# Substitutions in a minibinder against a bacterial dehydratase

The starting design is an 84-residue minibinder that rests its third and fourth helices, and the loop between them, against a putative bacterial pterin-4-alpha-carbinolamine dehydratase. The structures and binding effects described here may be plausible, but all are computed rather than measured.

Target: MSDHSLSERKCLPCEGGTQPLGQDRIAELLPQIPGWQVDEEGKKIYRRYEFKGFYKTMAFINAMAWIANQEAHHPDFEAGYNFCLVHFTTHAIDGLSENDFICAAKVNALLDD

Starting design: SKIDKAELIKIMKTEYGMTDEEAQEIANAPSAEAAGKGGFKYIKKWYNYSQNLPNEDEEKMKKGLQIHTGMNKLSRKIKEYYSQ

Binder helix 3 lays Phe40, Ile43 and Tyr47 across a largely hydrophobic surface that includes target Ala63, Trp66 and Leu110. The loop hydrogen-bonds to target Lys52 and Lys56, while helix 4 runs from target Tyr55 to Asn69. Each step is compared with the working design, the best so far.

## Step 1: Met61Ile

Is the Met61Ile variant the better binder here?

Prediction: No, it is comparable. In helix 4, isoleucine lies against target Tyr55 and Lys56 just as methionine does, suggesting that either hydrophobic side chain serves. The working design keeps Met61.

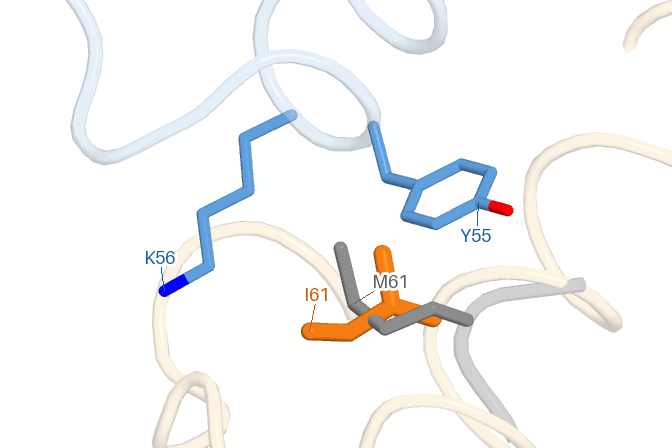
Met61Ile beside target Tyr55 and Lys56, with the old side chain gray, the new one orange and target residues blue. Throughout, dashed lines are the polar contacts of just the one model drawn; the text follows the consensus of the predictions, so the two can differ.

## Step 2: Ser50Val and Thr69Ile

Do Ser50Val and Thr69Ile weaken or strengthen binding?

Prediction: They strengthen it. Ser50 in helix 3 only grazes the target, whereas valine settles against target Ala59. Position 69 in helix 4 brushes target Asn62 before and after, and binder His68 gains contacts with Ala59. Added hydrophobic packing may help, though neither substitution can be credited alone. Both enter the working design.

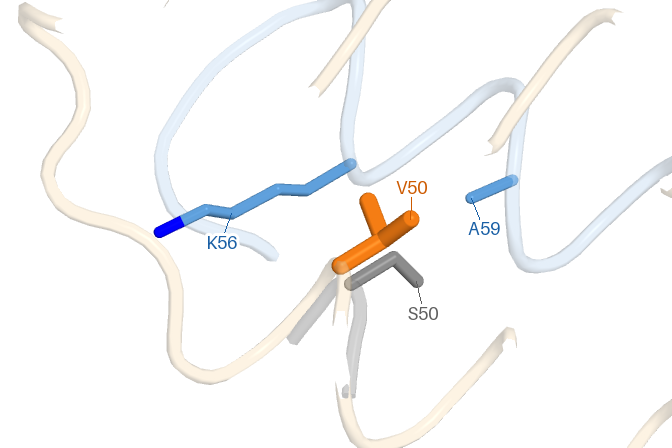
Ser50Val near target Lys56 and Ala59.

## Step 3: Phe40Val

Could Phe40Val cost the binder some of its grip?

Prediction: Yes, the grip loosens. From helix 3, the phenylalanine ring spans target Trp66, Ile67, Ala109 and Leu110. Valine is probably too small to cover this patch, although the variant cannot be reliably placed on the target. Phe40 stays.

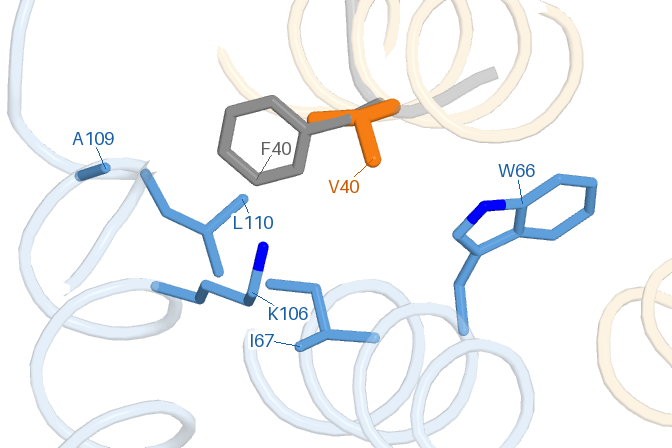
Phe40Val among target Trp66, Ile67, Ala109 and Leu110.

## Step 4: Lys44Pro and Met71Leu

Could Lys44Pro with Met71Leu give a tighter hold?

Prediction: No, a far looser one. Binder Lys44 hydrogen-bonds to the target backbone at Ala109 and Asp112, and Met71 in helix 4 leans on target Trp66. Proline cannot donate such bonds and may distort helix 3, but the variant's placement is uncertain and the two effects cannot be separated. Neither is kept.

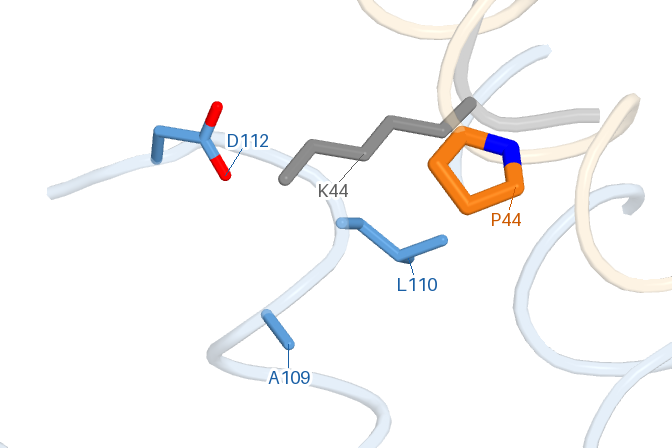
Lys44Pro beside target Ala109, Leu110 and Asp112.

## Step 5: His68Arg and Met71Arg

His68Arg with Met71Arg: good idea or bad idea for binding?

Prediction: A bad idea, as binding drops sharply. In helix 4, His68 meets target Ala59 and Asn62, and Met71 meets Trp66. Two long, charged side chains may be hard to accommodate on this partly hydrophobic surface, though no trustworthy bound structure emerges to check this. Both are discarded.

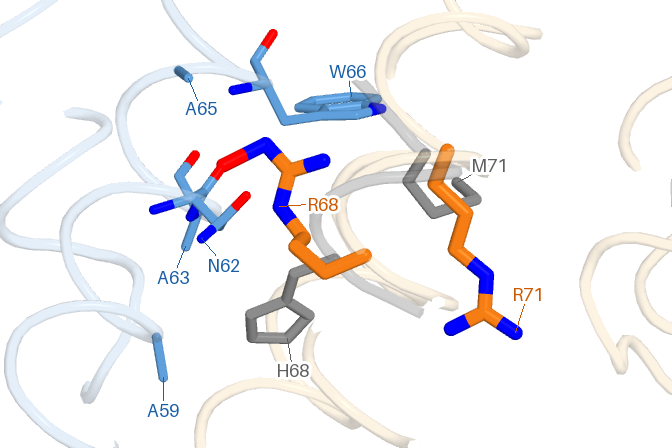
His68Arg and Met71Arg facing target Ala59, Asn62 and Trp66.

## Step 6: Gln51Leu

Does Gln51Leu make the better binder?

Prediction: No, a worse one. Near the end of helix 3, the glutamine side chain rests on target Lys56 and hydrogen-bonds to its backbone. Leucine, lacking an amide, loses both contacts, which likely explains the decline. Only the bond from its own backbone to Lys56 survives. Gln51 stays.

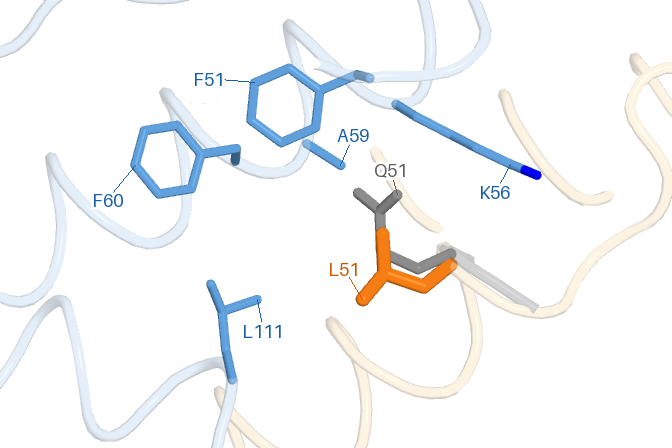
Gln51Leu near target Phe51, Lys56 and Leu111.

## Step 7: Gln51Val and Ser75Ala

Do Gln51Val and Ser75Ala weaken or strengthen binding?

Prediction: They weaken it. Valine gives up glutamine's side-chain contacts with target Lys56. In helix 4, alanine loses serine's hydrogen bond to target Gln70 and hardly reaches Trp66. Either loss could matter, and the working design is unchanged.

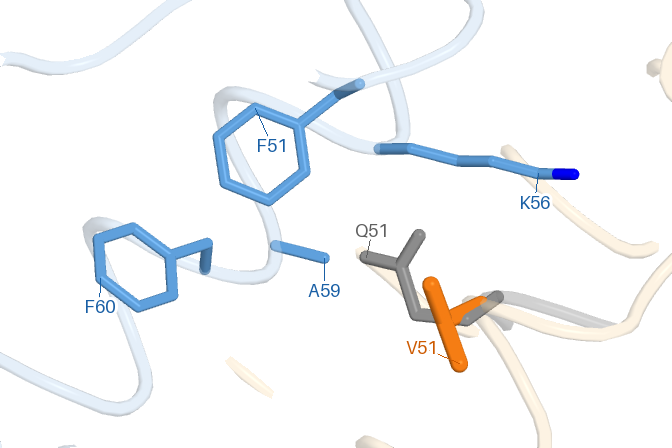
Gln51Val near target Phe51, Lys56 and Phe60.

## Step 8: Gln51Val and Asn72Met

Could Gln51Val with Asn72Met cost some grip?

Prediction: Yes, the grip slackens. Asn72 in helix 4 hydrogen-bonds to the target backbone at Asn62 and Trp66, as Gln51 does at Lys56. Removing both amides plausibly sacrifices these bonds, but how the variant sits is unresolved, as is each substitution's share. Neither carries forward.

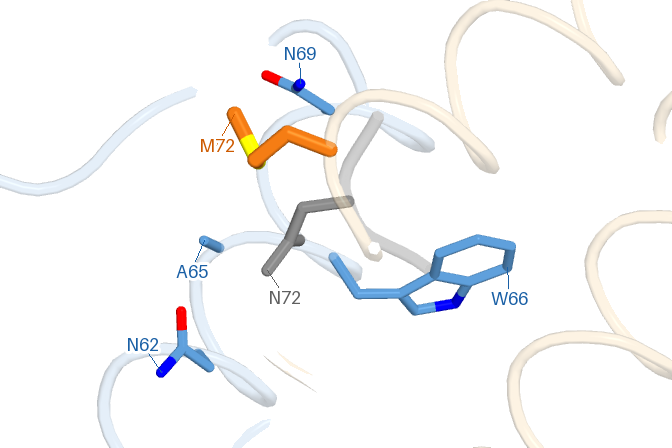
Asn72Met beside target Asn62, Ala65, Trp66 and Asn69.

## Step 9: Leu53Trp

Could Leu53Trp tighten the binder's hold?

Prediction: No, the hold is looser. This loop residue bonds to target Lys56 through its backbone, and tryptophan does the same without adding contacts. Elsewhere, binder His68 loses its hydrogen bond to target Ala59, but the local contacts do not explain the result. Leu53 stays.

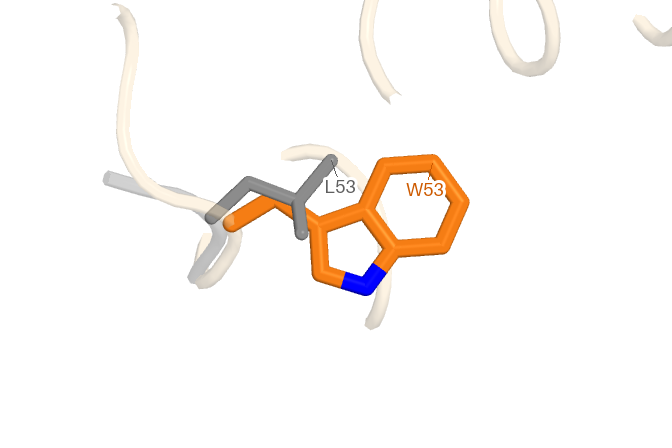
Leu53Trp, with no target residue close enough to be drawn.

## Step 10: Gln51Asn and Lys62Arg

Is Gln51Asn with Lys62Arg a good or bad idea for binding?

Prediction: A bad idea, since binding drops. Asparagine keeps an amide but loses the side-chain contacts with target Lys56, perhaps because it is one carbon shorter. Arginine in helix 4 lies on target Tyr55 as lysine does, while binder His68 loses its bond to target Ala59. Neither substitution is isolated, and both are dropped.

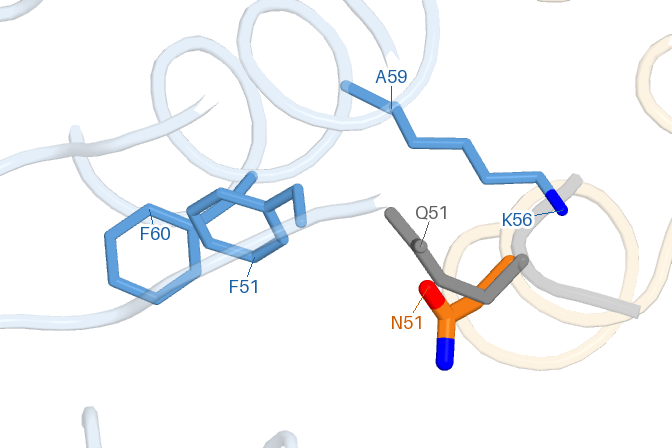
Gln51Asn near target Phe51, Lys56 and Ala59.

## Step 11: Asn72Phe

Is the Asn72Phe variant the better binder?

Prediction: No, it is worse. Phenylalanine still touches target Ala65 but loses the packing against Trp66 and the bonds to the target backbone. Hydrophobic bulk seems a poor exchange for the small amide, so Asn72 stays.

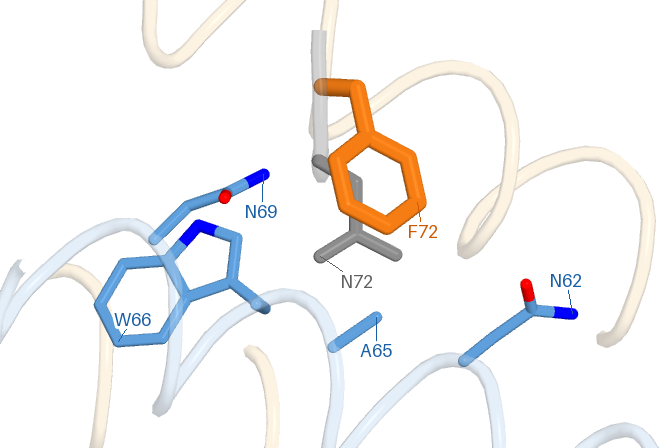
Asn72Phe beside target Asn62, Ala65 and Trp66.

## Step 12: Gln51Tyr

Does Gln51Tyr weaken or strengthen binding?

Prediction: Neither, it holds steady. Tyrosine forfeits the side-chain contacts with target Lys56, and binder Lys44 loses its bonds to the target backbone. Unlike the other replacements at position 51, however, tyrosine packs against target Leu111, and binder Asn48 gains a bond to the backbone of target Leu110. These gains may offset the losses. The working design retains Gln51.

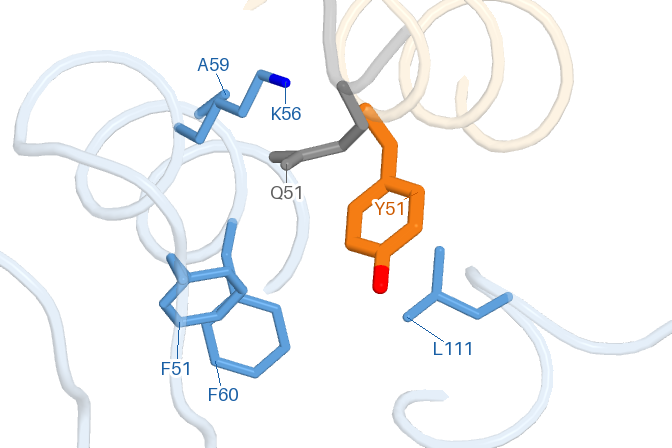
Gln51Tyr near target Lys56, Phe60 and Leu111.

## Step 13: Lys44Tyr

Could Lys44Tyr cost the binder some grip?

Prediction: Yes, a great deal. Lysine's flexible chain lies along target Leu110 and brings its amine to the backbone of Ala109 and Asp112. A rigid, uncharged ring presumably cannot do the same, though this variant's position on the target is unreliable. Lys44 stays.

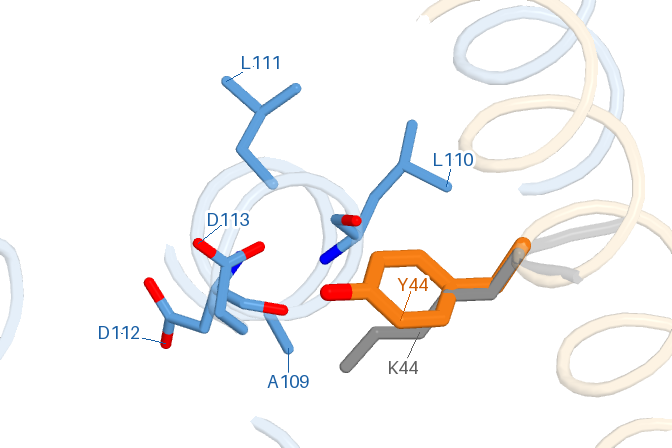
Lys44Tyr, laid onto the earlier design's pose, near target Ala109, Leu110 and Asp112.

## Step 14: Asn72Glu

Could Asn72Glu give a tighter hold?

Prediction: No, a looser one. Glutamate touches target Asn69 but loses asparagine's contacts with Asn62, Ala65 and Trp66. Like methionine and phenylalanine, its side chain cannot donate hydrogen bonds, a possible shared cause. A new salt bridge from binder Lys44 to target Asp113 apparently fails to compensate. Asn72 stays.

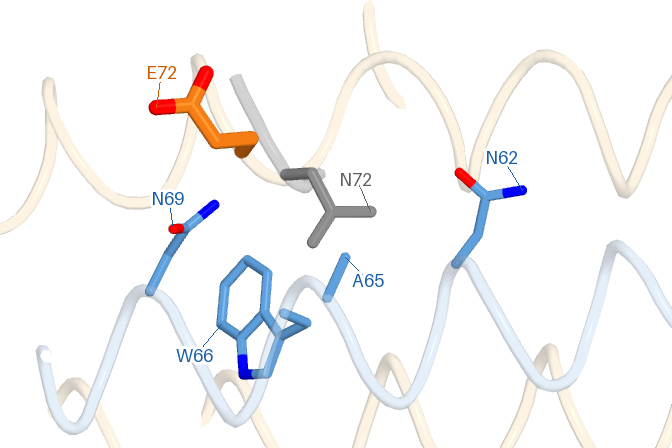
Asn72Glu beside target Asn62, Trp66 and Asn69.

## Step 15: His68Leu

His68Leu: good idea or bad idea for binding?

Prediction: A good idea, as affinity rises greatly. Leucine stays against target Ala59, giving up histidine's hydrogen bond there and its contact with Asn62. On helix 3, Asn48 gains bonds to target Leu110 and Asp112, and one Lys44 bond shifts from Asp112 to Leu111. A nonpolar side chain may be easier to bury beside Ala59 than histidine or arginine, though the local contacts alone do not explain so large a gain. Leu68 joins the working design.

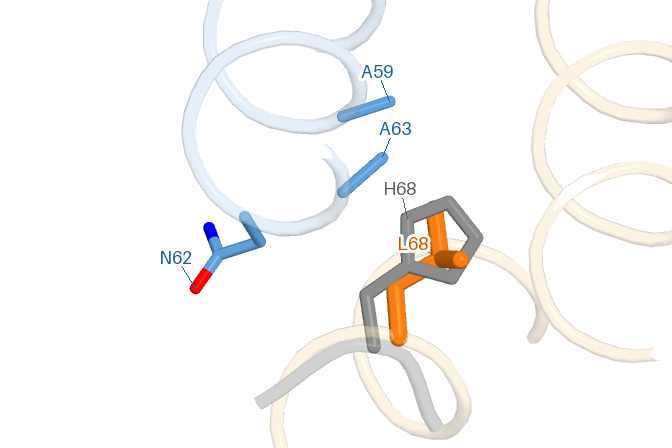
His68Leu facing target Ala59, Asn62 and Ala63.

## Step 16: Tyr47Leu

Does Tyr47Leu make the better binder?

Prediction: No, a comparable one. In helix 3, leucine covers target Ala59, Phe60, Ala63 and Leu110 as tyrosine does and adds Leu111, while binder Asn48 loses its bonds to the target. Hydrophobic coverage seems to matter more here than an aromatic ring. Tyr47 stays.

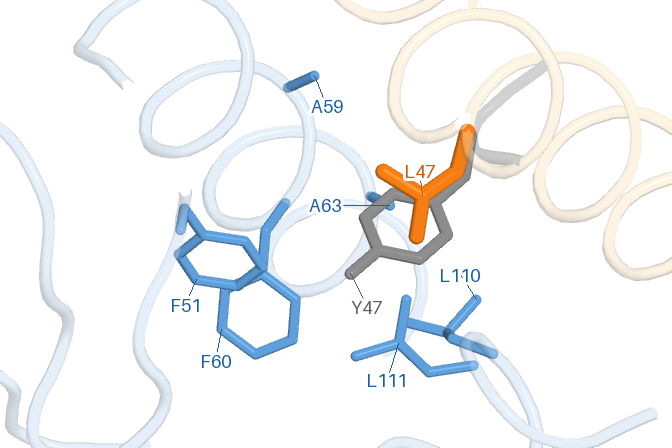
Tyr47Leu among target Ala59, Phe60, Ala63, Leu110 and Leu111.

## What this target wants

The best design overall carries Ser50Val, His68Leu and Thr69Ile. It is predicted to bind far better than the start, with a confidently modelled interface.

Final design: SKIDKAELIKIMKTEYGMTDEEAQEIANAPSAEAAGKGGFKYIKKWYNYVQNLPNEDEEKMKKGLQILIGMNKLSRKIKEYYSQ

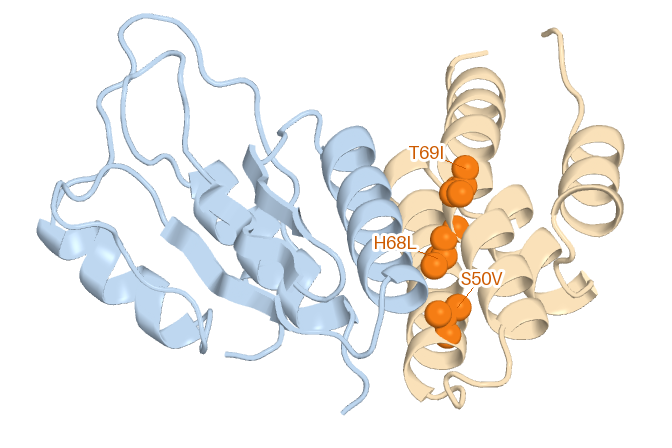
The final complex, with the target pale blue, the binder pale orange and side chains that differ from the start as orange spheres.

The predictions favor hydrophobic cover over target Ala59, Ala63, Trp66 and Leu110. On the binder, that means a large ring at 40, tyrosine or leucine at 47, and especially leucine at 68. Val50 and Ile69 are supported as a pair, and position 61 accepts methionine or isoleucine.

Around this core, they favor binder side chains that donate hydrogen bonds to the target backbone: Lys44, Asn72 and Gln51, where tyrosine is the only tested replacement that breaks even.

They argue against shrinking Phe40 to valine, replacing Lys44 with a rigid residue, removing the amide at 72, or placing tryptophan at 53 or paired arginines at 68 and 71.